# Reading mutations in a minibinder against a Chthoniobacter response regulator

The binder covers a largely nonpolar patch of helix and adjoining loops on the response regulator receiver and SARP domain protein from Chthoniobacter.

Target sequence: MSTLRILHVDDEVALTTIFQIVLEGSGRYEVREESCGRRALDTAREFRPDLILLDKEINGMNGEEVAAKLQEDPTLRGVPIAFVTGGVTRDEAAAESVPTLPKPVSPSELLRFVDDLLNFNACVGSEAK

Starting binder, 80 residues: MSEAIRLVRKLIRRAVESGEEGAIEHLSKILSALYSGDAKEAIEHIREFADYVERKIKDPALRRELSRIADRVLRELERQ

Modelled complex:
């Protein structure tokens, strides 16, 4: 069947470009980039992602507020949201209730993070949770 | 600037395919400078990338390929 779909919302265009190349290069994912936090909900509705990666600051918008709006939308119910953000340590990221990947991110760290979120949720979540 | 960005995206794809994660850090800086329109910064970073390739990329074929594309990026930027 088709690849799993990832929406990456971040106004840092170099980073969204790199994430797209890395994730799509694995052959497992299709990535849509969105650089405008105000459009995140509309783009998510249109793209119907299996995972949303979100920076905590997008064009001066609070990424947590964007995440809250996405979570309220009934068409996106069940779509996992994770943060990719700077200014946090690995310990701080591990303590977050929402999965969080601290910047800077290597290609292997990104792939492992996304694989874990989607593979564990697809296979393990019915068993462990 | 579009052609330079296209070539840098090609460099990123090749670095990812080959597992050269250290190269991605350099390429990210180049890409950021290109998107911000800072050609001088982009030239500095592409030269640092070229030096990195010569010193760190062990596969001779990959080294030649990355160097060739890096030279094309530099030529694109210097035409401005």
């Amino acid at each position: 069947m088709s690849t799993l779909r990832i929406l990456h919302v971040d106004d840092e265009v170099a980073l969204t470009t790199i994430f797209q190349i890395v994730l799509e290069g694995s052959g497992r994912y299709e990535v849509r980039e969105e650089s405008c936090g105000r459009r995140a909900l509309d783009t998510a509705r249109e793209f119907r992602p299996d995972l949303i990666l979100l920076d905590k600051e997008i064009n001066g918008m609070n990424g947590e507020e964007v995440a809250a709006k996405l979570q309220e939308d009934p068409t996106l119910r069940g779509v996992p949201i994770a943060f990719v953000t700077g200014g946090v340590t690995r310990d701080e990221a591990a303590a977050e209730s929402v999965p969080t990947l601290p910047k800077p991110v290597s290609p292997s760290e990104l792939l492992r993070f996304v694989d874990d979120l989607l593979n564990f949720n697809a296979c393990v979540g019915s068993e462990a949770k | 600037m579009s052609e330079a960005i296209r070539l840098v995206r090609k460099l990123i794809r090749r670095a990812v395919e080959s597992g050269e994660e250290g190269a991605i850090e350099h390429l990210s800086k180049i890409l950021s400078a290109l998107y911000s329109g800072d050609a001088k910064e982009a030239i500095e970073h592409i030269r640092e990338f070229a030096d990195y390739v010569e010193r760190k990329i062990k596969d001779p074929a990959l080294r030649r390929e990355l160097s060739r594309i890096a030279d094309r990026v530099l030529r694109e930027l210097e035409r401005q």

The structures and binding effects described here may be plausible, but all are computed and none is measured. Each candidate is made from the current lead, initially the starting binder, and compared with it.

## L31E

Q: Binder Leu31, in helix 2, packs against target Ala14 and Thr17. What happens with glutamate here?

A: Predicted affinity falls sharply, and no reliable bound arrangement emerges. Burying a charge against this mostly nonpolar surface is probably too costly.

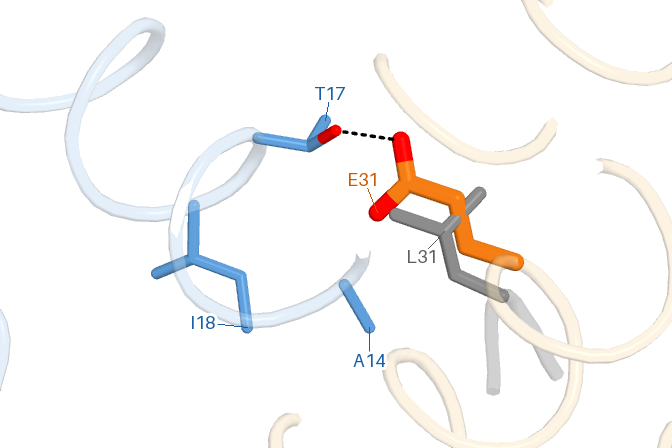
L31E near target Ala14, Thr17 and Ile18, with the old side chain gray, the new one orange and target residues blue. In every panel, a dashed line is a polar contact in that particular model; the description keeps to bonds found in a majority of the models.

## R9G

Q: Binder Arg9, in helix 1, lies against target Thr17 and Ile21. What does removing its side chain do?

A: Predicted binding is weaker. Gly9 only grazes Ile21, although binder Leu31 picks up target Ile18. Arginine's long carbon stem likely supplies useful packing.

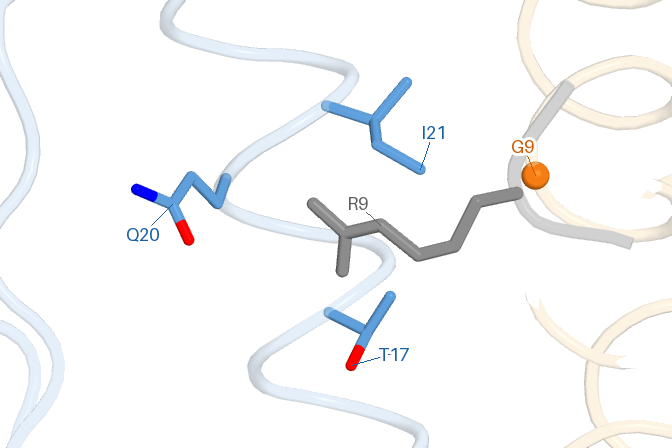
R9G with target Thr17, Gln20 and Ile21.

## I24N

Q: Binder Ile24, in helix 2, rests on target Ile18 and Pro107. How does asparagine compare?

A: Predicted affinity falls steeply, and the binder's placement becomes uncertain. A polar amide probably sheds water here without finding hydrogen-bond partners to compensate.

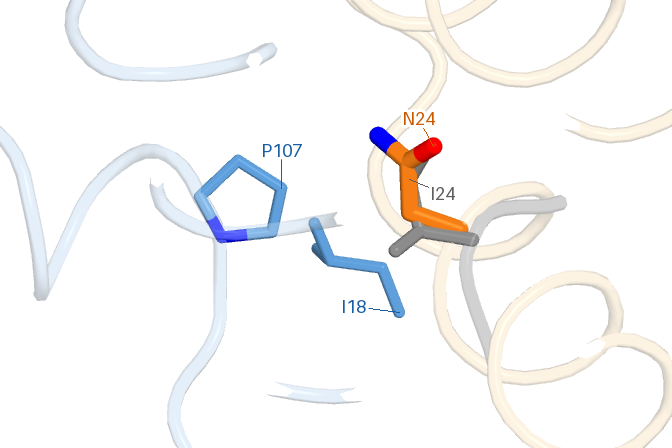
I24N with target Ile18 and Pro107.

## I57V

Q: Binder Ile57 sits in a loop, without steady target contact. What follows from shortening it to valine?

A: Predicted binding is essentially unchanged. Val57 also stays off the target, and the fold presumably tolerates the trim. The current lead keeps isoleucine.

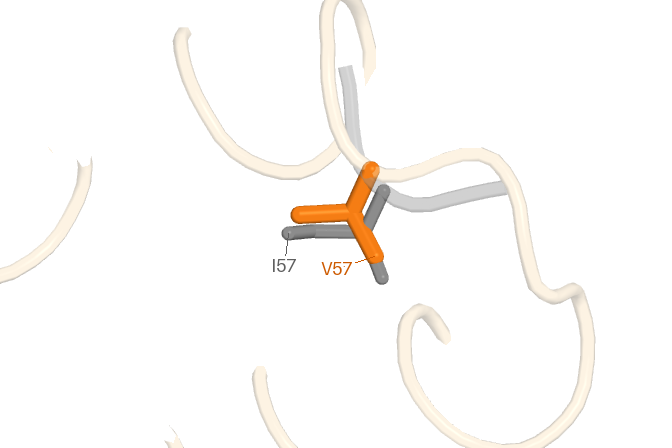
I57V, with no target residue close enough to draw.

## E41R

Q: Binder Glu41, in helix 3, has no lasting contact with the target. What does reversing its charge do?

A: Predicted affinity holds about level, and the mutation is not kept. Arg41 finds no steady partner either, so charge here appears to matter little.

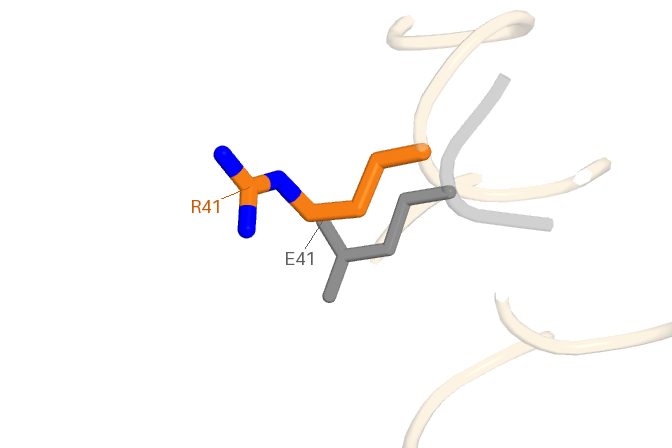
E41R, with no target residue within drawing range.

## E21V

Q: Binder Glu21, in helix 2, packs on target Pro107 and hydrogen-bonds to Ser108, including its backbone. How does valine fare?

A: Predicted binding is much weaker. Val21 merely brushes Pro107, and the hydrogen bonds vanish. Glutamate's reach and carboxylate likely suit the exposed donors at the start of this target helix.

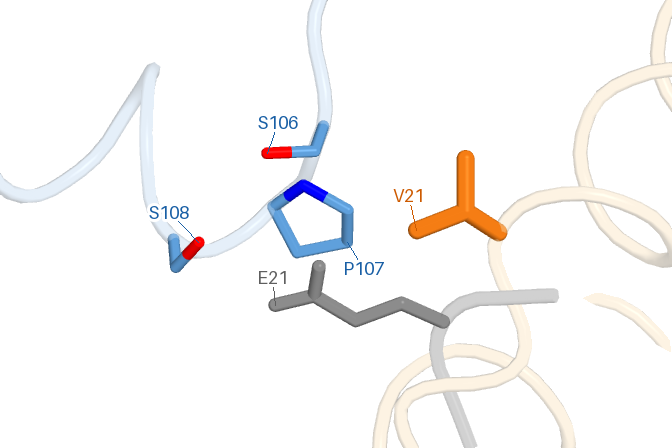
E21V with target Ser106, Pro107 and Ser108.

## R9S

Q: Binder Arg9 packs on target Thr17 and Ile21. What happens with a small, polar serine?

A: Predicted affinity falls. Ser9 scarcely reaches either residue, while binder Leu31 again gains target Ile18. Together with glycine, this suggests that position 9 needs length.

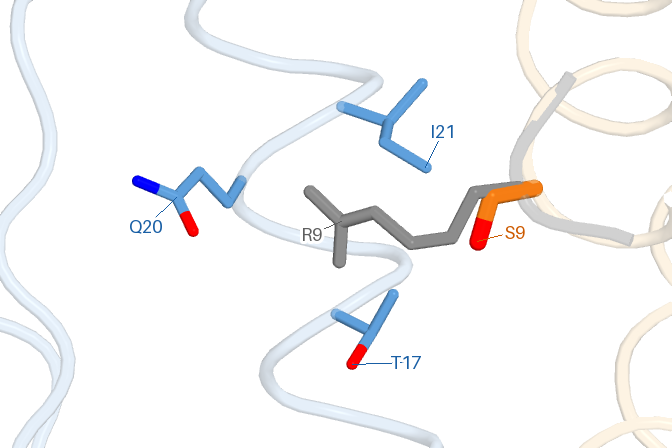
R9S with target Thr17, Gln20 and Ile21.

## L31F

Q: Binder Leu31 covers target Ala14 and Thr17. What does an aromatic ring do in its place?

A: There is a large fall in predicted affinity. Phe31 touches the same residues, but binder Arg13 loses target Ile21, and binder Tyr35 loses its hydrogen bond to Thr17. The bulkier ring may prop the surfaces apart.

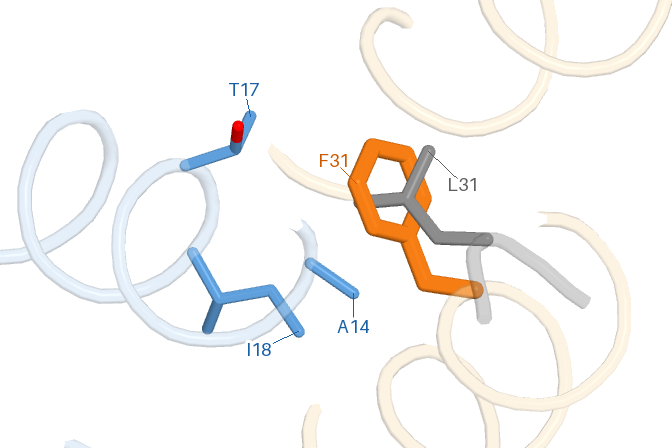
L31F with target Ala14, Thr17 and Ile18.

## A4P

Q: Binder Ala4, early in helix 1, makes no steady target contact. What is the effect of proline?

A: Predicted binding is stronger, and this candidate becomes the current lead. Pro4 also stays clear of the target, so contacts do not explain the gain. Proline is often tolerated in a helix's first turn and might stiffen this one.

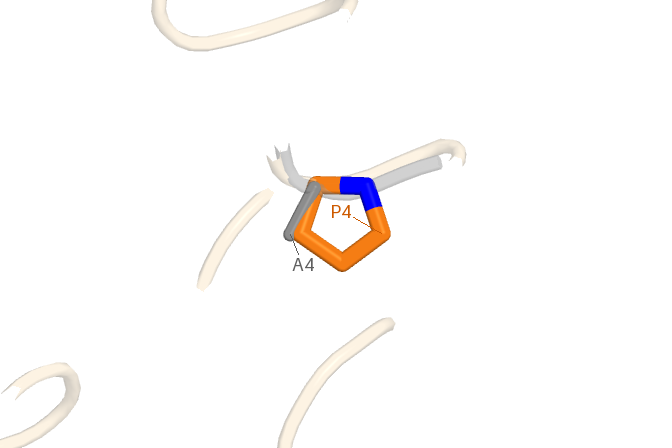
A4P, with no target residue near enough to show.

## L31M

Q: Binder Leu31 sits against target Ala14 and Thr17. How does flexible methionine compare?

A: Predicted affinity falls a long way. Met31 retains Ala14 but loses Thr17. With glutamate and phenylalanine also faring poorly, the site seems to need leucine's shape as well as its nonpolar character.

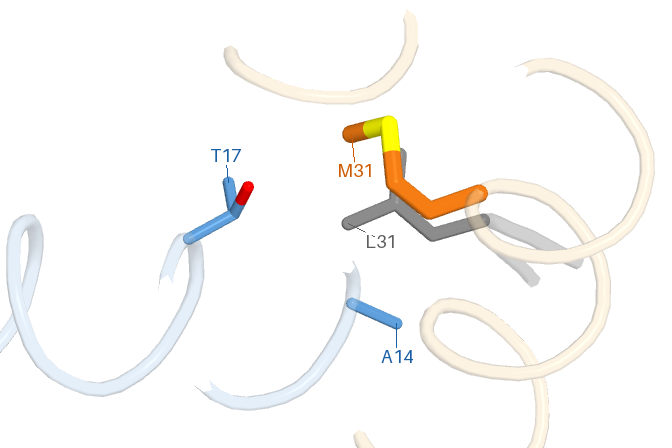
L31M with target Ala14 and Thr17.

## R13L

Q: Binder Arg13, in helix 1, leans on target Ile21. What happens when it becomes leucine?

A: Predicted binding is weaker. Leu13 still packs on Ile21, so the contacts offer no clear cause. A long side chain with a water-friendly tip may suit this position better.

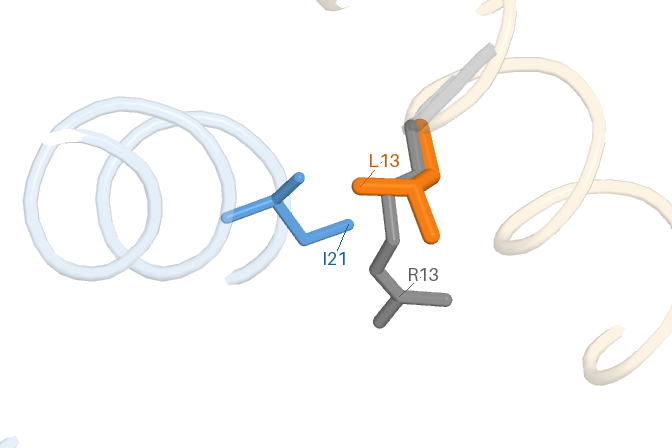
R13L with target Ile21.

## R13F

Q: Binder Arg13 packs against target Ile21. How does phenylalanine do there?

A: Predicted affinity falls, although Phe13 keeps that contact and packing is gained between binder Val16 and target Val22, and between binder Glu21 and target Ser108. As with leucine, losing the charged tip may be the cost.

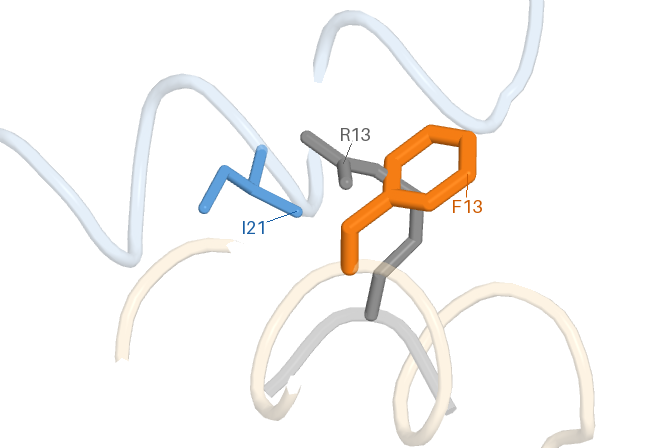
R13F with target Ile21.

## E25F

Q: Binder Glu25, in helix 2, does not steadily touch the target. What does phenylalanine change?

A: Predicted binding stays about the same, so the current lead stands. Binder Val16 gains packing on target Val22, but Phe25 makes no lasting contact and probably has little surface to bury.

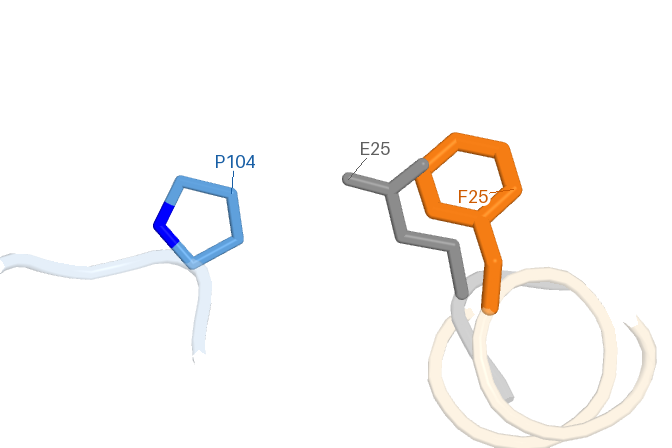
E25F with target Pro104.

## I12K

Q: Binder Ile12, in helix 1, packs on target Ile21. What follows from placing lysine here?

A: Predicted binding is far weaker, with no dependable bound structure. Lysine probably forces a charge into a nonpolar part of the interface.

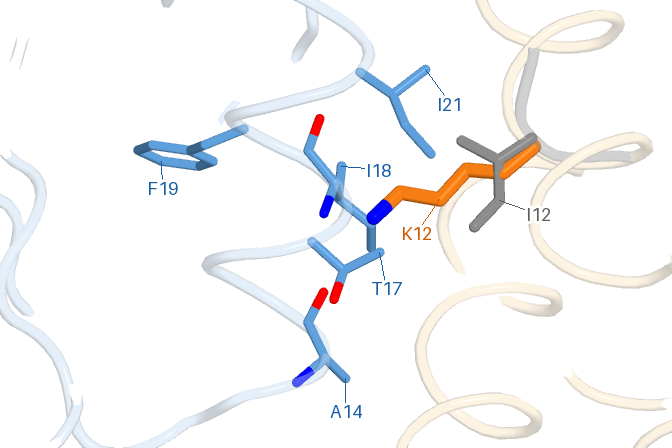
I12K, overlaid on the earlier design's pose, with target Ala14, Thr17, Ile18, Phe19 and Ile21.

## I24M

Q: Binder Ile24 contacts target Ile18 and Pro107. How does methionine fare?

A: Predicted affinity rises, and Met24 joins Pro4 in the current lead. It packs on Pro107 but no longer on Ile18, so added contact is not the explanation. Methionine stays nonpolar, unlike asparagine, and its unbranched chain may fit the site and the helix more comfortably.

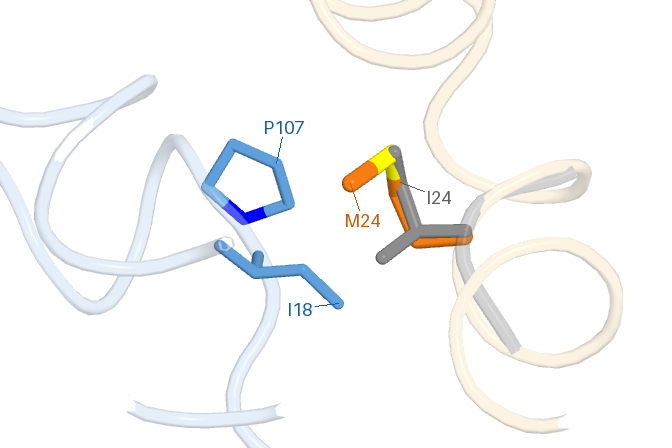
I24M with target Ile18 and Pro107.

## S28P

Q: Binder Ser28, midway along helix 2, only skims target Ala14 and Ile18. What does proline do?

A: Predicted binding is weaker, even though Pro28 packs on Ile18. Proline cannot donate a backbone hydrogen bond, and in mid-helix it likely distorts the binding face.

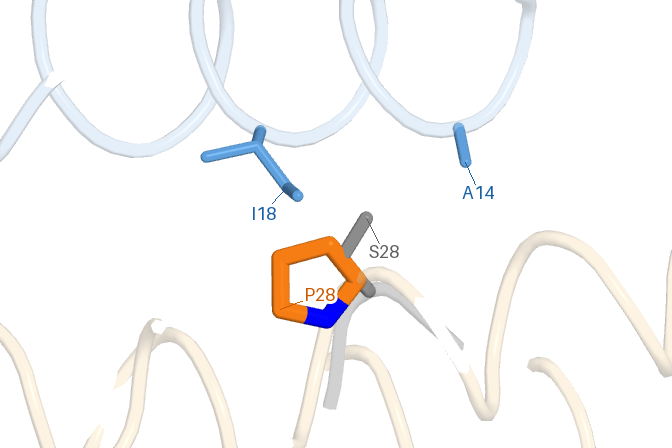
S28P with target Ala14 and Ile18.

## S28H

Q: Binder Ser28 lightly touches target Ala14 and Ile18. What happens with histidine?

A: Predicted affinity rises, and His28 is carried into the current lead. It packs on Ile18 and hydrogen-bonds to target Glu12, while binder Glu21 adds packing on target Ser108. The ring apparently serves both a nonpolar and a polar partner without disrupting the helix.

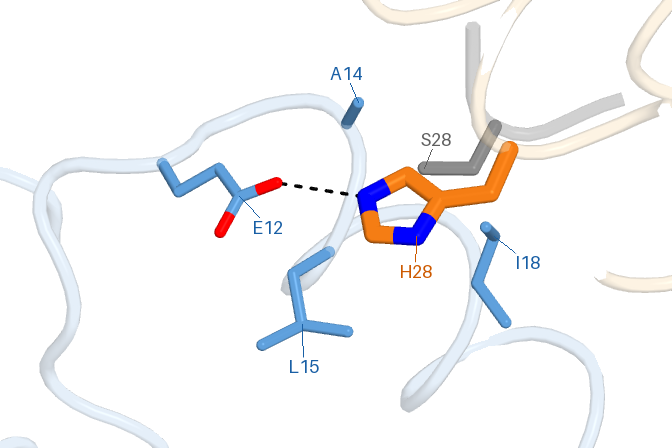
S28H with target Glu12, Ala14, Leu15 and Ile18.

## M24F

Q: Binder Met24 rests on target Pro107. How does phenylalanine compare?

A: Predicted binding is weaker, and methionine stays. Phe24 touches both Ile18 and Pro107, and binder His28 gains target Ala14, so lost contacts are not the cause. The rigid ring may fit less easily than a flexible chain.

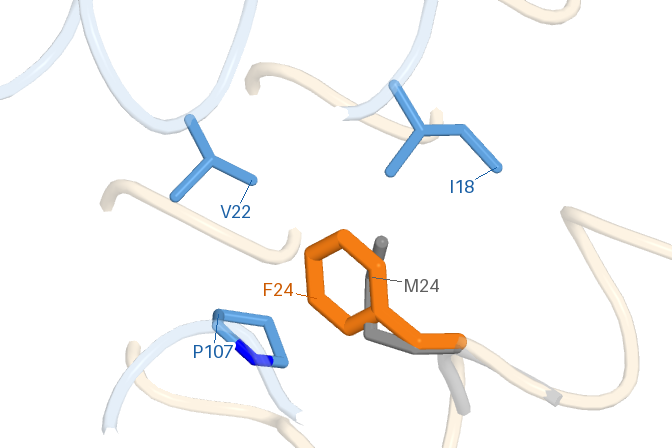
M24F with target Ile18, Val22 and Pro107.

## A4P/I24M/S28H

The best design overall carries A4P/I24M/S28H. Its predicted binding is far stronger than that of the starting binder, and its interface is modelled with confidence.

Final sequence: MSEPIRLVRKLIRRAVESGEEGAMEHLHKILSALYSGDAKEAIEHIREFADYVERKIKDPALRRELSRIADRVLRELERQ

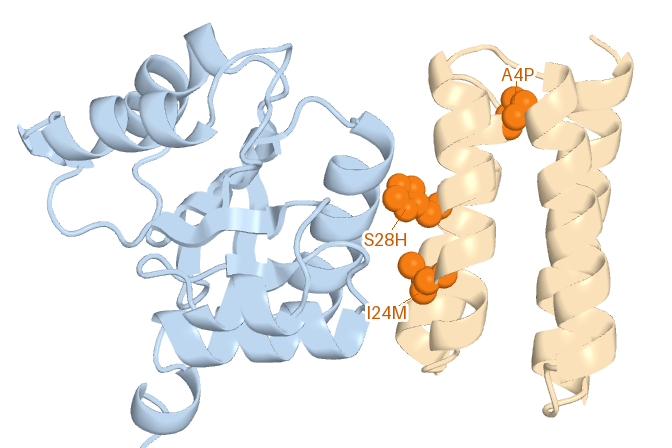
The final complex, with the target pale blue, the binder pale orange and side chains that differ from the start as orange spheres.

## What this target wants from a binder

The predictions favor a closely fitted nonpolar center. Binder Ile12 packs on target Ile21, binder Leu31 on target Ala14 and Thr17, and binder Met24 on target Pro107. Leucine is preferred over every alternative tried at 31, and methionine over isoleucine or phenylalanine at 24. In the final model, binder Val16 also covers target Pro107, and binder Tyr35 packs on target Val13 and Ala14 while hydrogen-bonding to Thr17, though neither position is tested by mutation.

Around that center, they favor side chains that combine packing with a polar end. Binder Glu21 hydrogen-bonds to target Ser106 and Ser108, binder His28 spans target Glu12 and Ile18, and binder Arg9 and Arg13 lie against target Ile21. Away from the interface, proline is favored at binder position 4, while the mutations at 25, 41 and 57 make little difference.

The predictions argue against charged or polar residues at binder positions 12, 24 and 31, short side chains at 9 and 21, purely nonpolar ones at 13, and proline in the middle of helix 2. Extra contacts alone do not ensure stronger predicted binding.